# Fitting a nanobody to an aromatic patch on neuferricin

A surface of aromatic rings mixed with charged side chains poses two problems at once: a binder must cover the rings closely while leaving polar groups either partnered or in water. This site on the cytochrome b5 heme-binding domain of zebrafish neuferricin is such a surface. All structures and binding effects here are computed, not measured.

Target sequence: LLTKEQLSLYNGGKNSKGLYLAILGQVFDVEKGRKHYGPGGGYHFFTGKDASRAFITGDFTEAGLSNDVSDFSESQIVALYDWLSFYQRDYTPVGKLI

Starting nanobody: EVQLVESGGGLVQAGGSLRLSCAASGFTFSSYTMDWYRQAPGKQRVVVASIFDNGNIFYSNSVKGRFTISRDNAKNTVYLQMNSLKPEDTAVYYCAANIPSSDPDDYDYWGQGTQVTVSS

In silico complex, binder last:
């Protein structure tokens, strides 16, 4: 439903369309956590992008914010699915990345 | 009244270790994500580690592999074990509690901070 370019419009900033993040290709509306995910918040670096890799590595640079997890160990993949489960429980899914 | 009280900071030589503790009261501790932030001189306060209510743990790249966050819900306490300390880790470390909210006053509980100084 969303391209990466479209997702980038949901970073909560000036003129943004909203506040979204993506993990493992699934997009979540994180507006109810705006204090943390919005501009100035401690987790803002996850928004507007697929942050699958960064949840595990902690690398918030543009290079580190990607969905490429092909080099992850089995335990790292399990941990990533634990993060997916967290967002599925606490936030509203709004689509998928194409 | 919500209180978060950090302890365990101090002066340590590079390569050393410290263990920070944050004792919490005044809220349902097990329902909150607990964060450690740090603020170095002249810098913005940044998250370094988080432990979520479901046990998921997040570390920033700068501390991953050296710091370990944990929580003891029976004691309402969150910990940060800091190993292999570097001068760049010098900062005031803050404990914070959060839960999803769009209201800026509902979920940002902060301690007063504990100073960690790493000498070269």
């Amino acid at each position: 439903l969303l391209t990466k370019e479209q997702l980038s419009l949901y970073n909560g900033g000036k003129n943004s369309k909203g506040l979204y993040l993506a993990i493992l290709g699934q997009v979540f509306d994180v507006e109810k956590g705006r204090k943390h995910y919005g501009p100035g918040g401690g987790y803002h670096f996850f928004t507007g992008k697929d942050a699958s890799r960064a949840f595990i590595t902690g690398d918030f640079t543009e290079a580190g914010l990607s969905n490429d997890v092909s080099d992850f160990s089995e335990s790292q993949i399990v941990a990533l699915y634990d993060w997916l489960s967290f967002y599925q429980r606490d936030y509203t899914p709004v689509g998928k990345l194409i | 009244e919500v209180q978060l009280v950090e302890s365990g900071g101090g002066l340590v030589q590079a390569g050393g270790s410290l263990r920070l503790s944050c004792a919490a009261s005044g809220f349902t501790f097990s329902s909150y994500t607990m964060d450690w932030y740090r603020q170095a001189p002249g810098k913005q306060r940044v998250v370094v580690a988080s432990i979520f209510d479901n046990g998921n743990i997040f570390y920033s790249n700068s501390v991953k592999g050296r710091f370990t966050i944990s929580r003891d819900n029976a004691k309402n306490t969150v910990y940060l074990q800091m190993n292999s300390l570097k001068p760049e880790d010098t900062a005031v470390y803050y404990c914070a509690a959060n839960i999803p909210s769009s209201d800026p006053d509902d979920y940002d509980y902060w301690g007063q901070g504990t100073q960690v100084t790493v000498s070269s």

Numbering is sequential along each chain, and residues belong to the nanobody unless marked as the target's. Each candidate is made from, and compared with, the incumbent, the best design so far.

## D53W and P104D

D53 in CDR2 sits near the like charge of target D90, while P104 in CDR3 has no steady contact. Predicted affinity decreases sharply. No reliable binding geometry emerges, so neither mutation can be singled out.

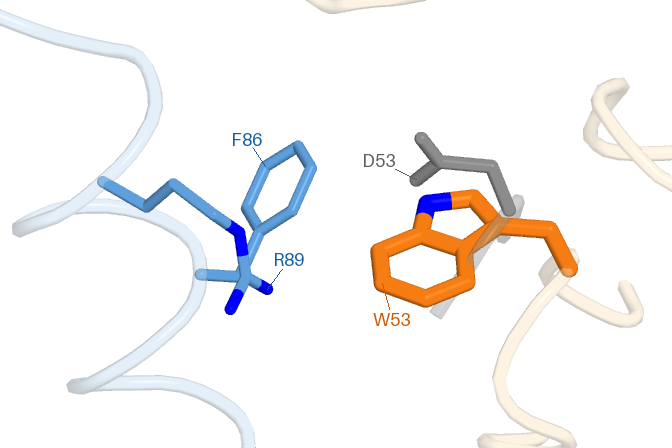
D53W beside target F86 and R89, with the old side chain gray, the new one orange and target residues blue. These views use one predicted model apiece and draw its polar contacts as dashes; the text goes by what most predictions agree on, which may be fewer bonds.

## I99R

I99 in CDR3 only grazes target H36. Predicted binding is essentially unchanged, and the incumbent stays. Arginine grazes the same residue, suggesting that this side chain contributes little.

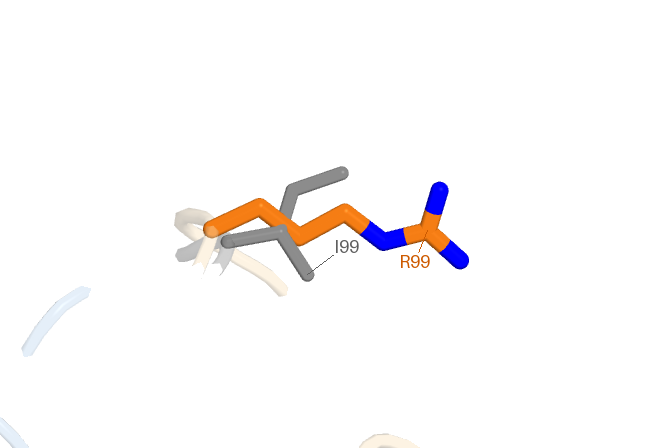
I99R, with no target residue near enough to draw.

## N56M

N56 in CDR2 hydrogen-bonds to the backbone of target D82 and rests against target D82 and W83. The candidate is predicted to bind worse. Methionine keeps the packing but cannot donate the hydrogen bond, and nearby F52 and F58 each lose an aromatic contact, perhaps because the longer chain disturbs the fit.

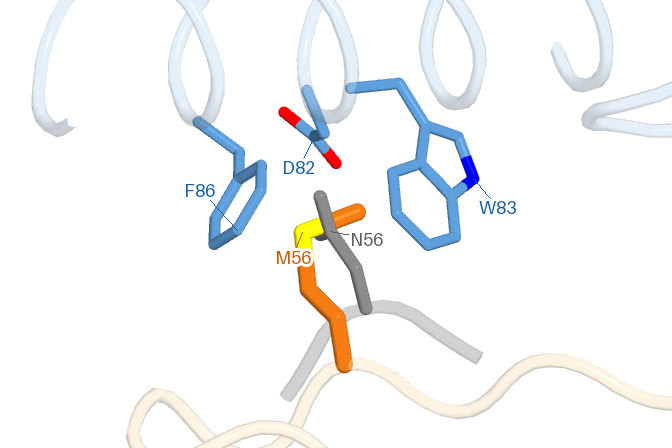
N56M with target D82, W83 and F86.

## N56W

The same asparagine, against target D82 and W83, now becomes tryptophan. This is predicted to impair binding severely. The complex has no dependable arrangement, plausibly because the indole ring is too large.

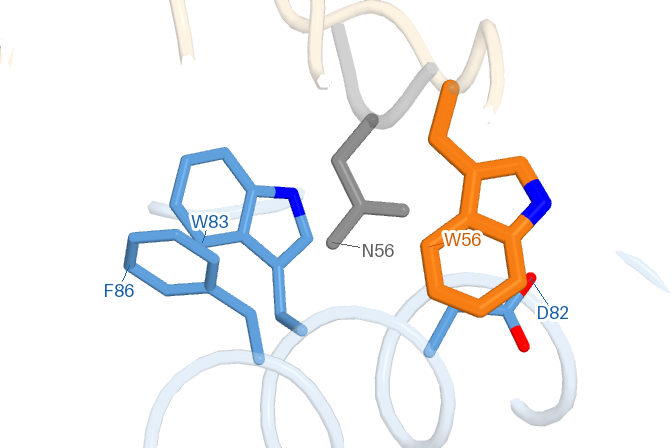
N56W with target D82, W83 and F86.

## D35Y and Y107L

D35 in CDR1 hydrogen-bonds to target Y43, and Y107 in CDR3 brushes target K35. Predicted affinity falls steeply, with no convincing placement of the nanobody. Replacing a short hydrogen-bonding group with a ring is the likelier cause, though it is not isolated.

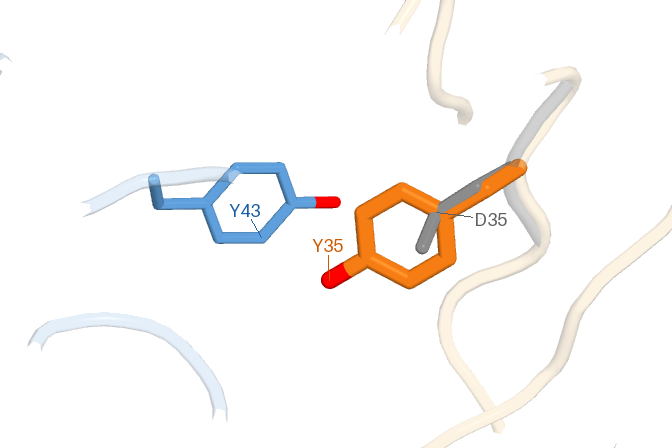
D35Y near target Y43, overlaid on the incumbent's pose.

## N98H and Y107E

In CDR3, N98 lies against target H36, while Y107 makes only glancing contact with target K35. Predicted affinity increases, and both mutations carry forward. H98 reaches target Y43 as well as H36, whereas E107 finds no steady partner. The imidazole may help by bridging the two target rings, but other loop contacts also shift, and the credit belongs to the pair.

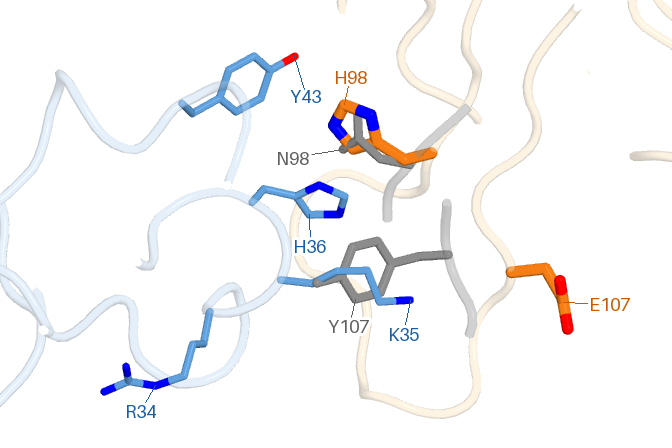
N98H and Y107E with target R34, K35, H36 and Y43.

## S50W and F58Y

In CDR2, S50 hydrogen-bonds to target Y43, and F58 nestles among target F45, F46, G58, F60 and W83. The candidate is predicted to bind far worse and has no reliable pose. Both side chains grow, so crowding is a reasonable suspicion.

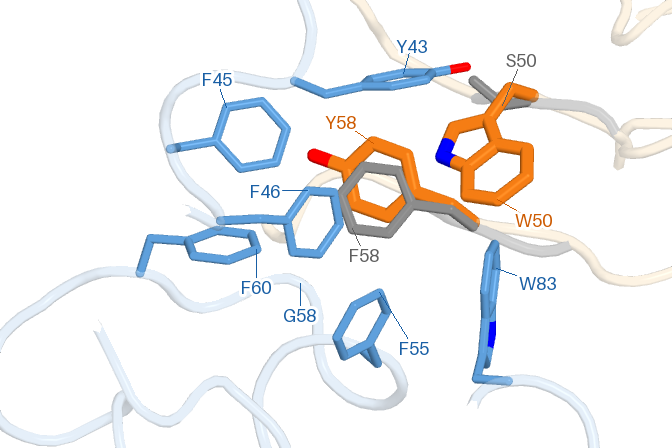
F58Y and S50W overlaid on the incumbent's pose, with target Y43, F45, F46, F55, G58, F60 and W83.

## N54W and S102Y

N54 in CDR2 skims target D82, F86 and R89, while S102 in CDR3 hydrogen-bonds to target H36. Together the mutations are predicted to impair binding. W54 lies against target S85, F86 and R89, and Y102 against target K32. The added packing apparently fails to offset the loss of serine's hydrogen bond and of N56's packing against target D82.

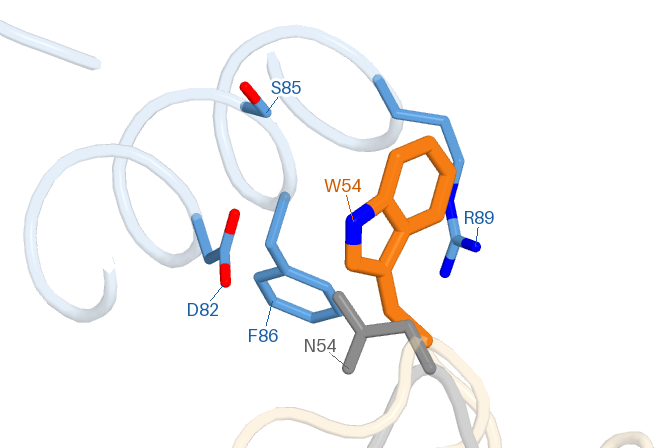
N54W with target D82, S85, F86 and R89.

## N56D

N56, hydrogen-bonded to the backbone of target D82, becomes an acid of similar size. The candidate is predicted to bind better and becomes the incumbent. D56 still touches target D82 and W83, but trades the hydrogen bond for a nearby like charge, which does not explain a gain. New packing of D35 and F58 against target Y43 might contribute, although other contacts disappear.

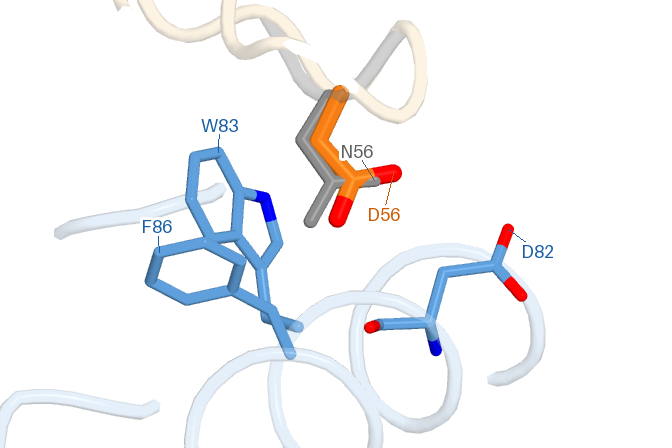
N56D with target D82, W83 and F86.

## D56W

D56 rests against target D82 and W83. With tryptophan there, predicted affinity decreases greatly and the binding geometry is uncertain. Any relief of charge repulsion seems outweighed by bulk, consistent with N56W.

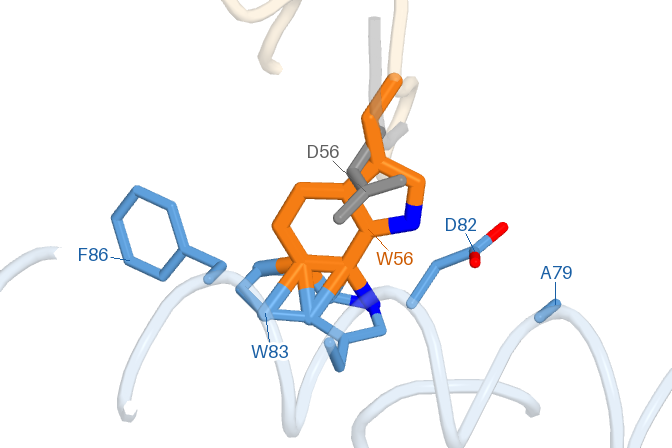
D56W with target A79, D82, W83 and F86.

## S50K and I57N

S50 hydrogen-bonds to target Y43, and I57, also in CDR2, brushes target W83. The pair is predicted to impair binding heavily, leaving no trustworthy pose. A long, charged lysine may fit poorly beside the aromatic patch, though I57N could also matter.

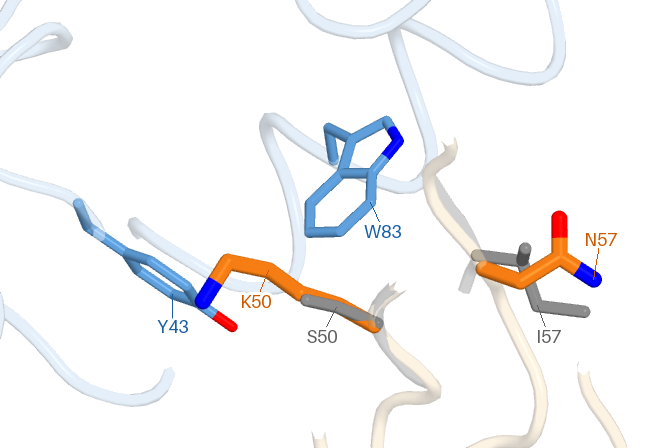
S50K and I57N overlaid on the incumbent's pose, with target Y43 and W83.

## D35A and F52I

D35 hydrogen-bonds to and leans on target Y43, while F52 in CDR2 spans target Y43, W83 and F86. Predicted binding is far worse, with no well-defined complex. Removing both a carboxylate and a ring probably leaves target Y43 poorly held.

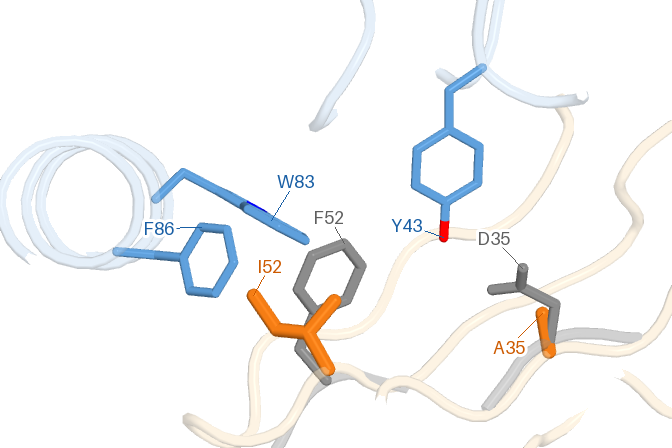
F52I and D35A overlaid on the incumbent's pose, with target Y43, W83 and F86.

## T33D and F58V

T33 in CDR1 grazes target Y43, and F58 now contacts target Y43, F46, F55, F60 and W83. Predicted affinity drops sharply. The nanobody shifts: V58 misses target F46 and F55, D33 just reaches target F86, and D35 and F52 both lose target Y43. Valine may be too short, the new charge may be disruptive, or both.

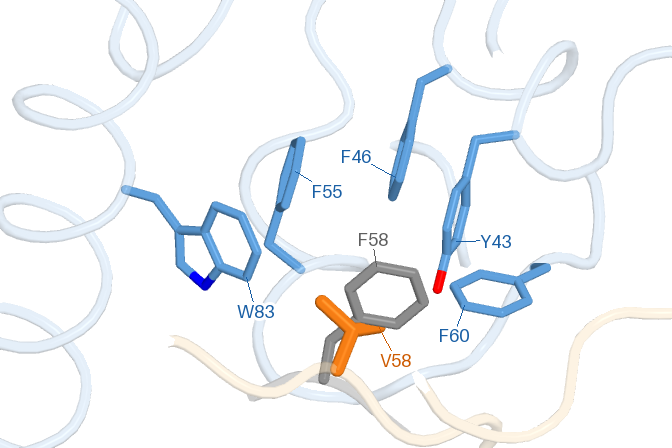
F58V with target Y43, F46, F55, F60 and W83.

## S50W and P100Y

S50 hydrogen-bonds to target Y43, while P100 in CDR3 sits against target D90 and Y91. This candidate is predicted to bind much worse and cannot be placed reliably. S50W is again suspect, although losing proline could also loosen the loop.

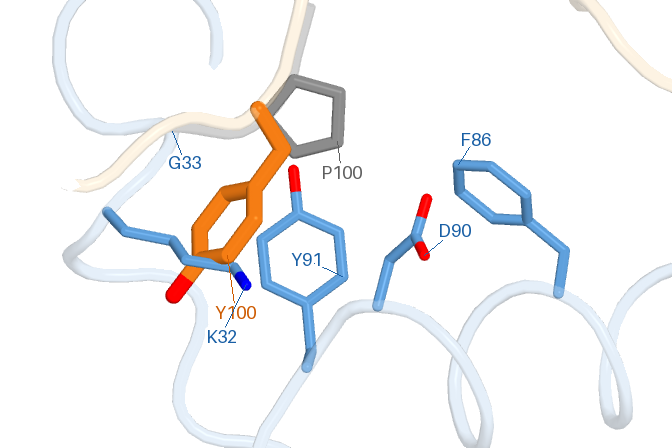
P100Y overlaid on the incumbent's pose, with target K32, G33, F86, D90 and Y91.

## F58L and E107D

F58 occupies the target's aromatic cluster, and E107 lightly touches target K35. The mutations are predicted to improve binding, and both enter the incumbent. L58 retains target F46, F55, F60 and W83, while framework V47 regains the contact with target Y43. D107 forms a salt bridge with target K35. Leucine seems sufficient to fill the hydrophobic space and the shorter acid seems better placed, but their contributions are not separated.

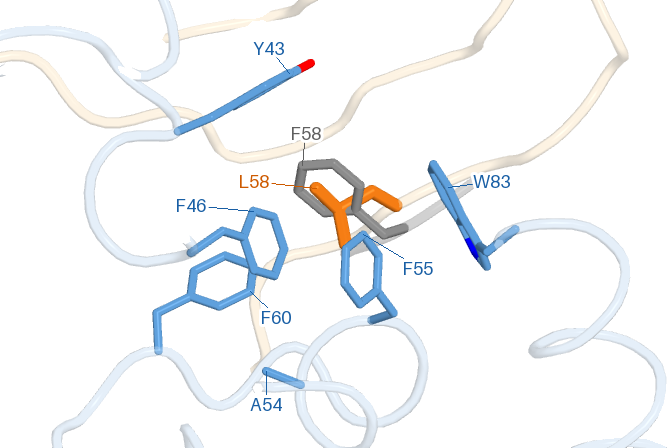
F58L with target Y43, F46, A54, F55, F60 and W83.

## D56N

D56, against target W83 and the like-charged D82, reverts to asparagine. Predicted affinity stays about level, so the incumbent keeps D56. N56 restores the hydrogen bond to the backbone of target D82. Aspartate's earlier advantage may therefore depend on the surrounding sequence.

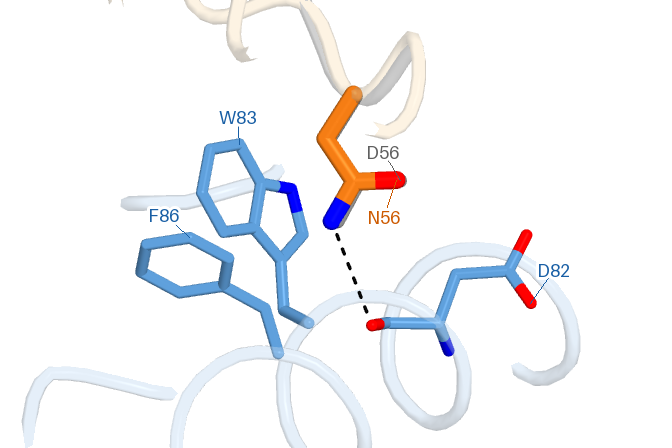
D56N with target D82, W83 and F86.

## F52M and D56G

F52 covers target Y43, W83 and F86, and D56 touches target D82 and W83. A large decrease in predicted affinity follows. M52 loses target Y43, and G56 scarcely reaches target W83. Thinner packing is the likely cost, and either mutation could be responsible.

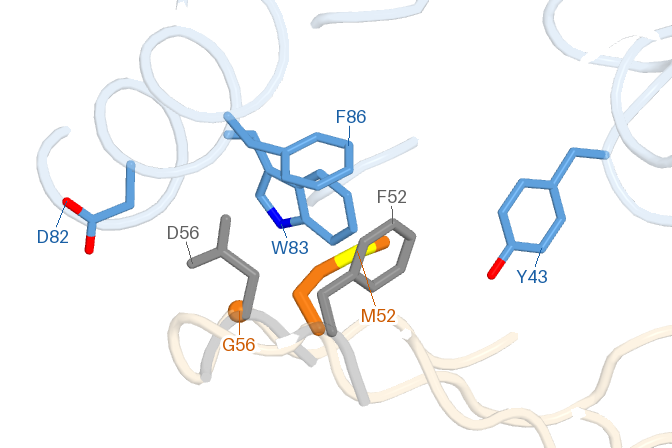
F52M and D56G with target Y43, D82, W83 and F86.

## S50W and D108W

S50 hydrogen-bonds to target Y43, and D108 in CDR3 rests against target K35. The candidate is predicted to bind far worse, without a dependable pose. Every enlargement of S50 shares this result, suggesting a tight space, although each comes with a second mutation.

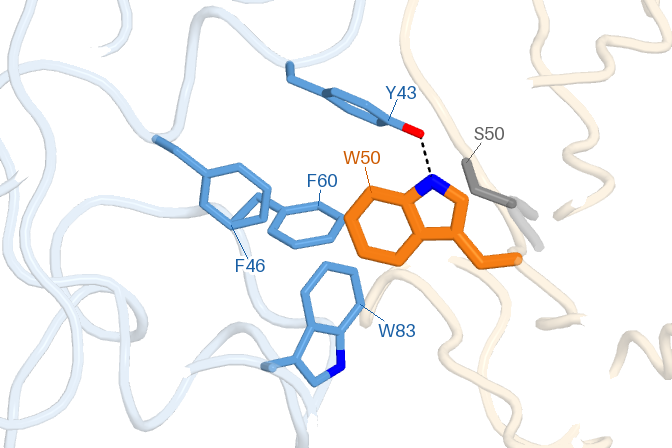
S50W with target Y43, F46, F60 and W83.

## What this target wants

The best design is the candidate that adds F58L and E107D. Relative to the start it carries N56D, F58L, N98H and Y107D, and it is predicted to bind far better, with a confidently modelled interface.

Final sequence: EVQLVESGGGLVQAGGSLRLSCAASGFTFSSYTMDWYRQAPGKQRVVVASIFDNGDILYSNSVKGRFTISRDNAKNTVYLQMNSLKPEDTAVYYCAAHIPSSDPDDDDYWGQGTQVTVSS

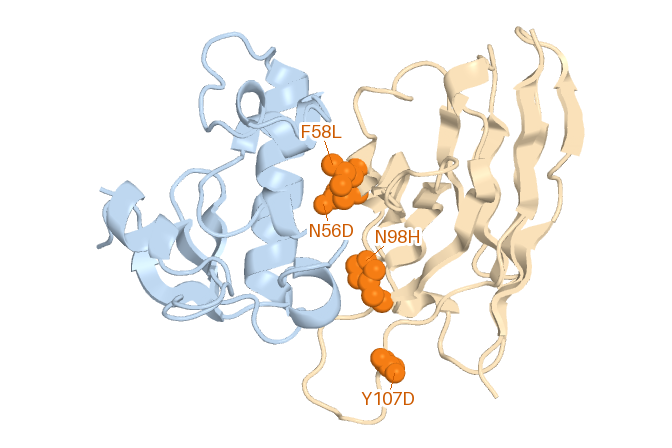
The final complex, with the target pale blue, the nanobody pale orange and side chains that differ from the start as orange spheres.

The predictions favor surrounding target Y43 with compact hydrogen-bonding partners: D35, S50 and H98, the last also bonding to target H36. Beside them they favor hydrophobic cover, with an aromatic ring at 52 spanning target Y43, W83 and F86, and leucine at 58 reaching target F46, F55, F60 and W83.

At the edges, they favor aspartate or asparagine at 56, and the best design pairs D107 with target K35 and D53 with target R89. They argue most directly against methionine or tryptophan at 56. Paired mutations also caution against enlarging S50, replacing D35, removing the ring at 52 or shortening 58 to valine. On this surface, a close fit appears to matter more than added bulk.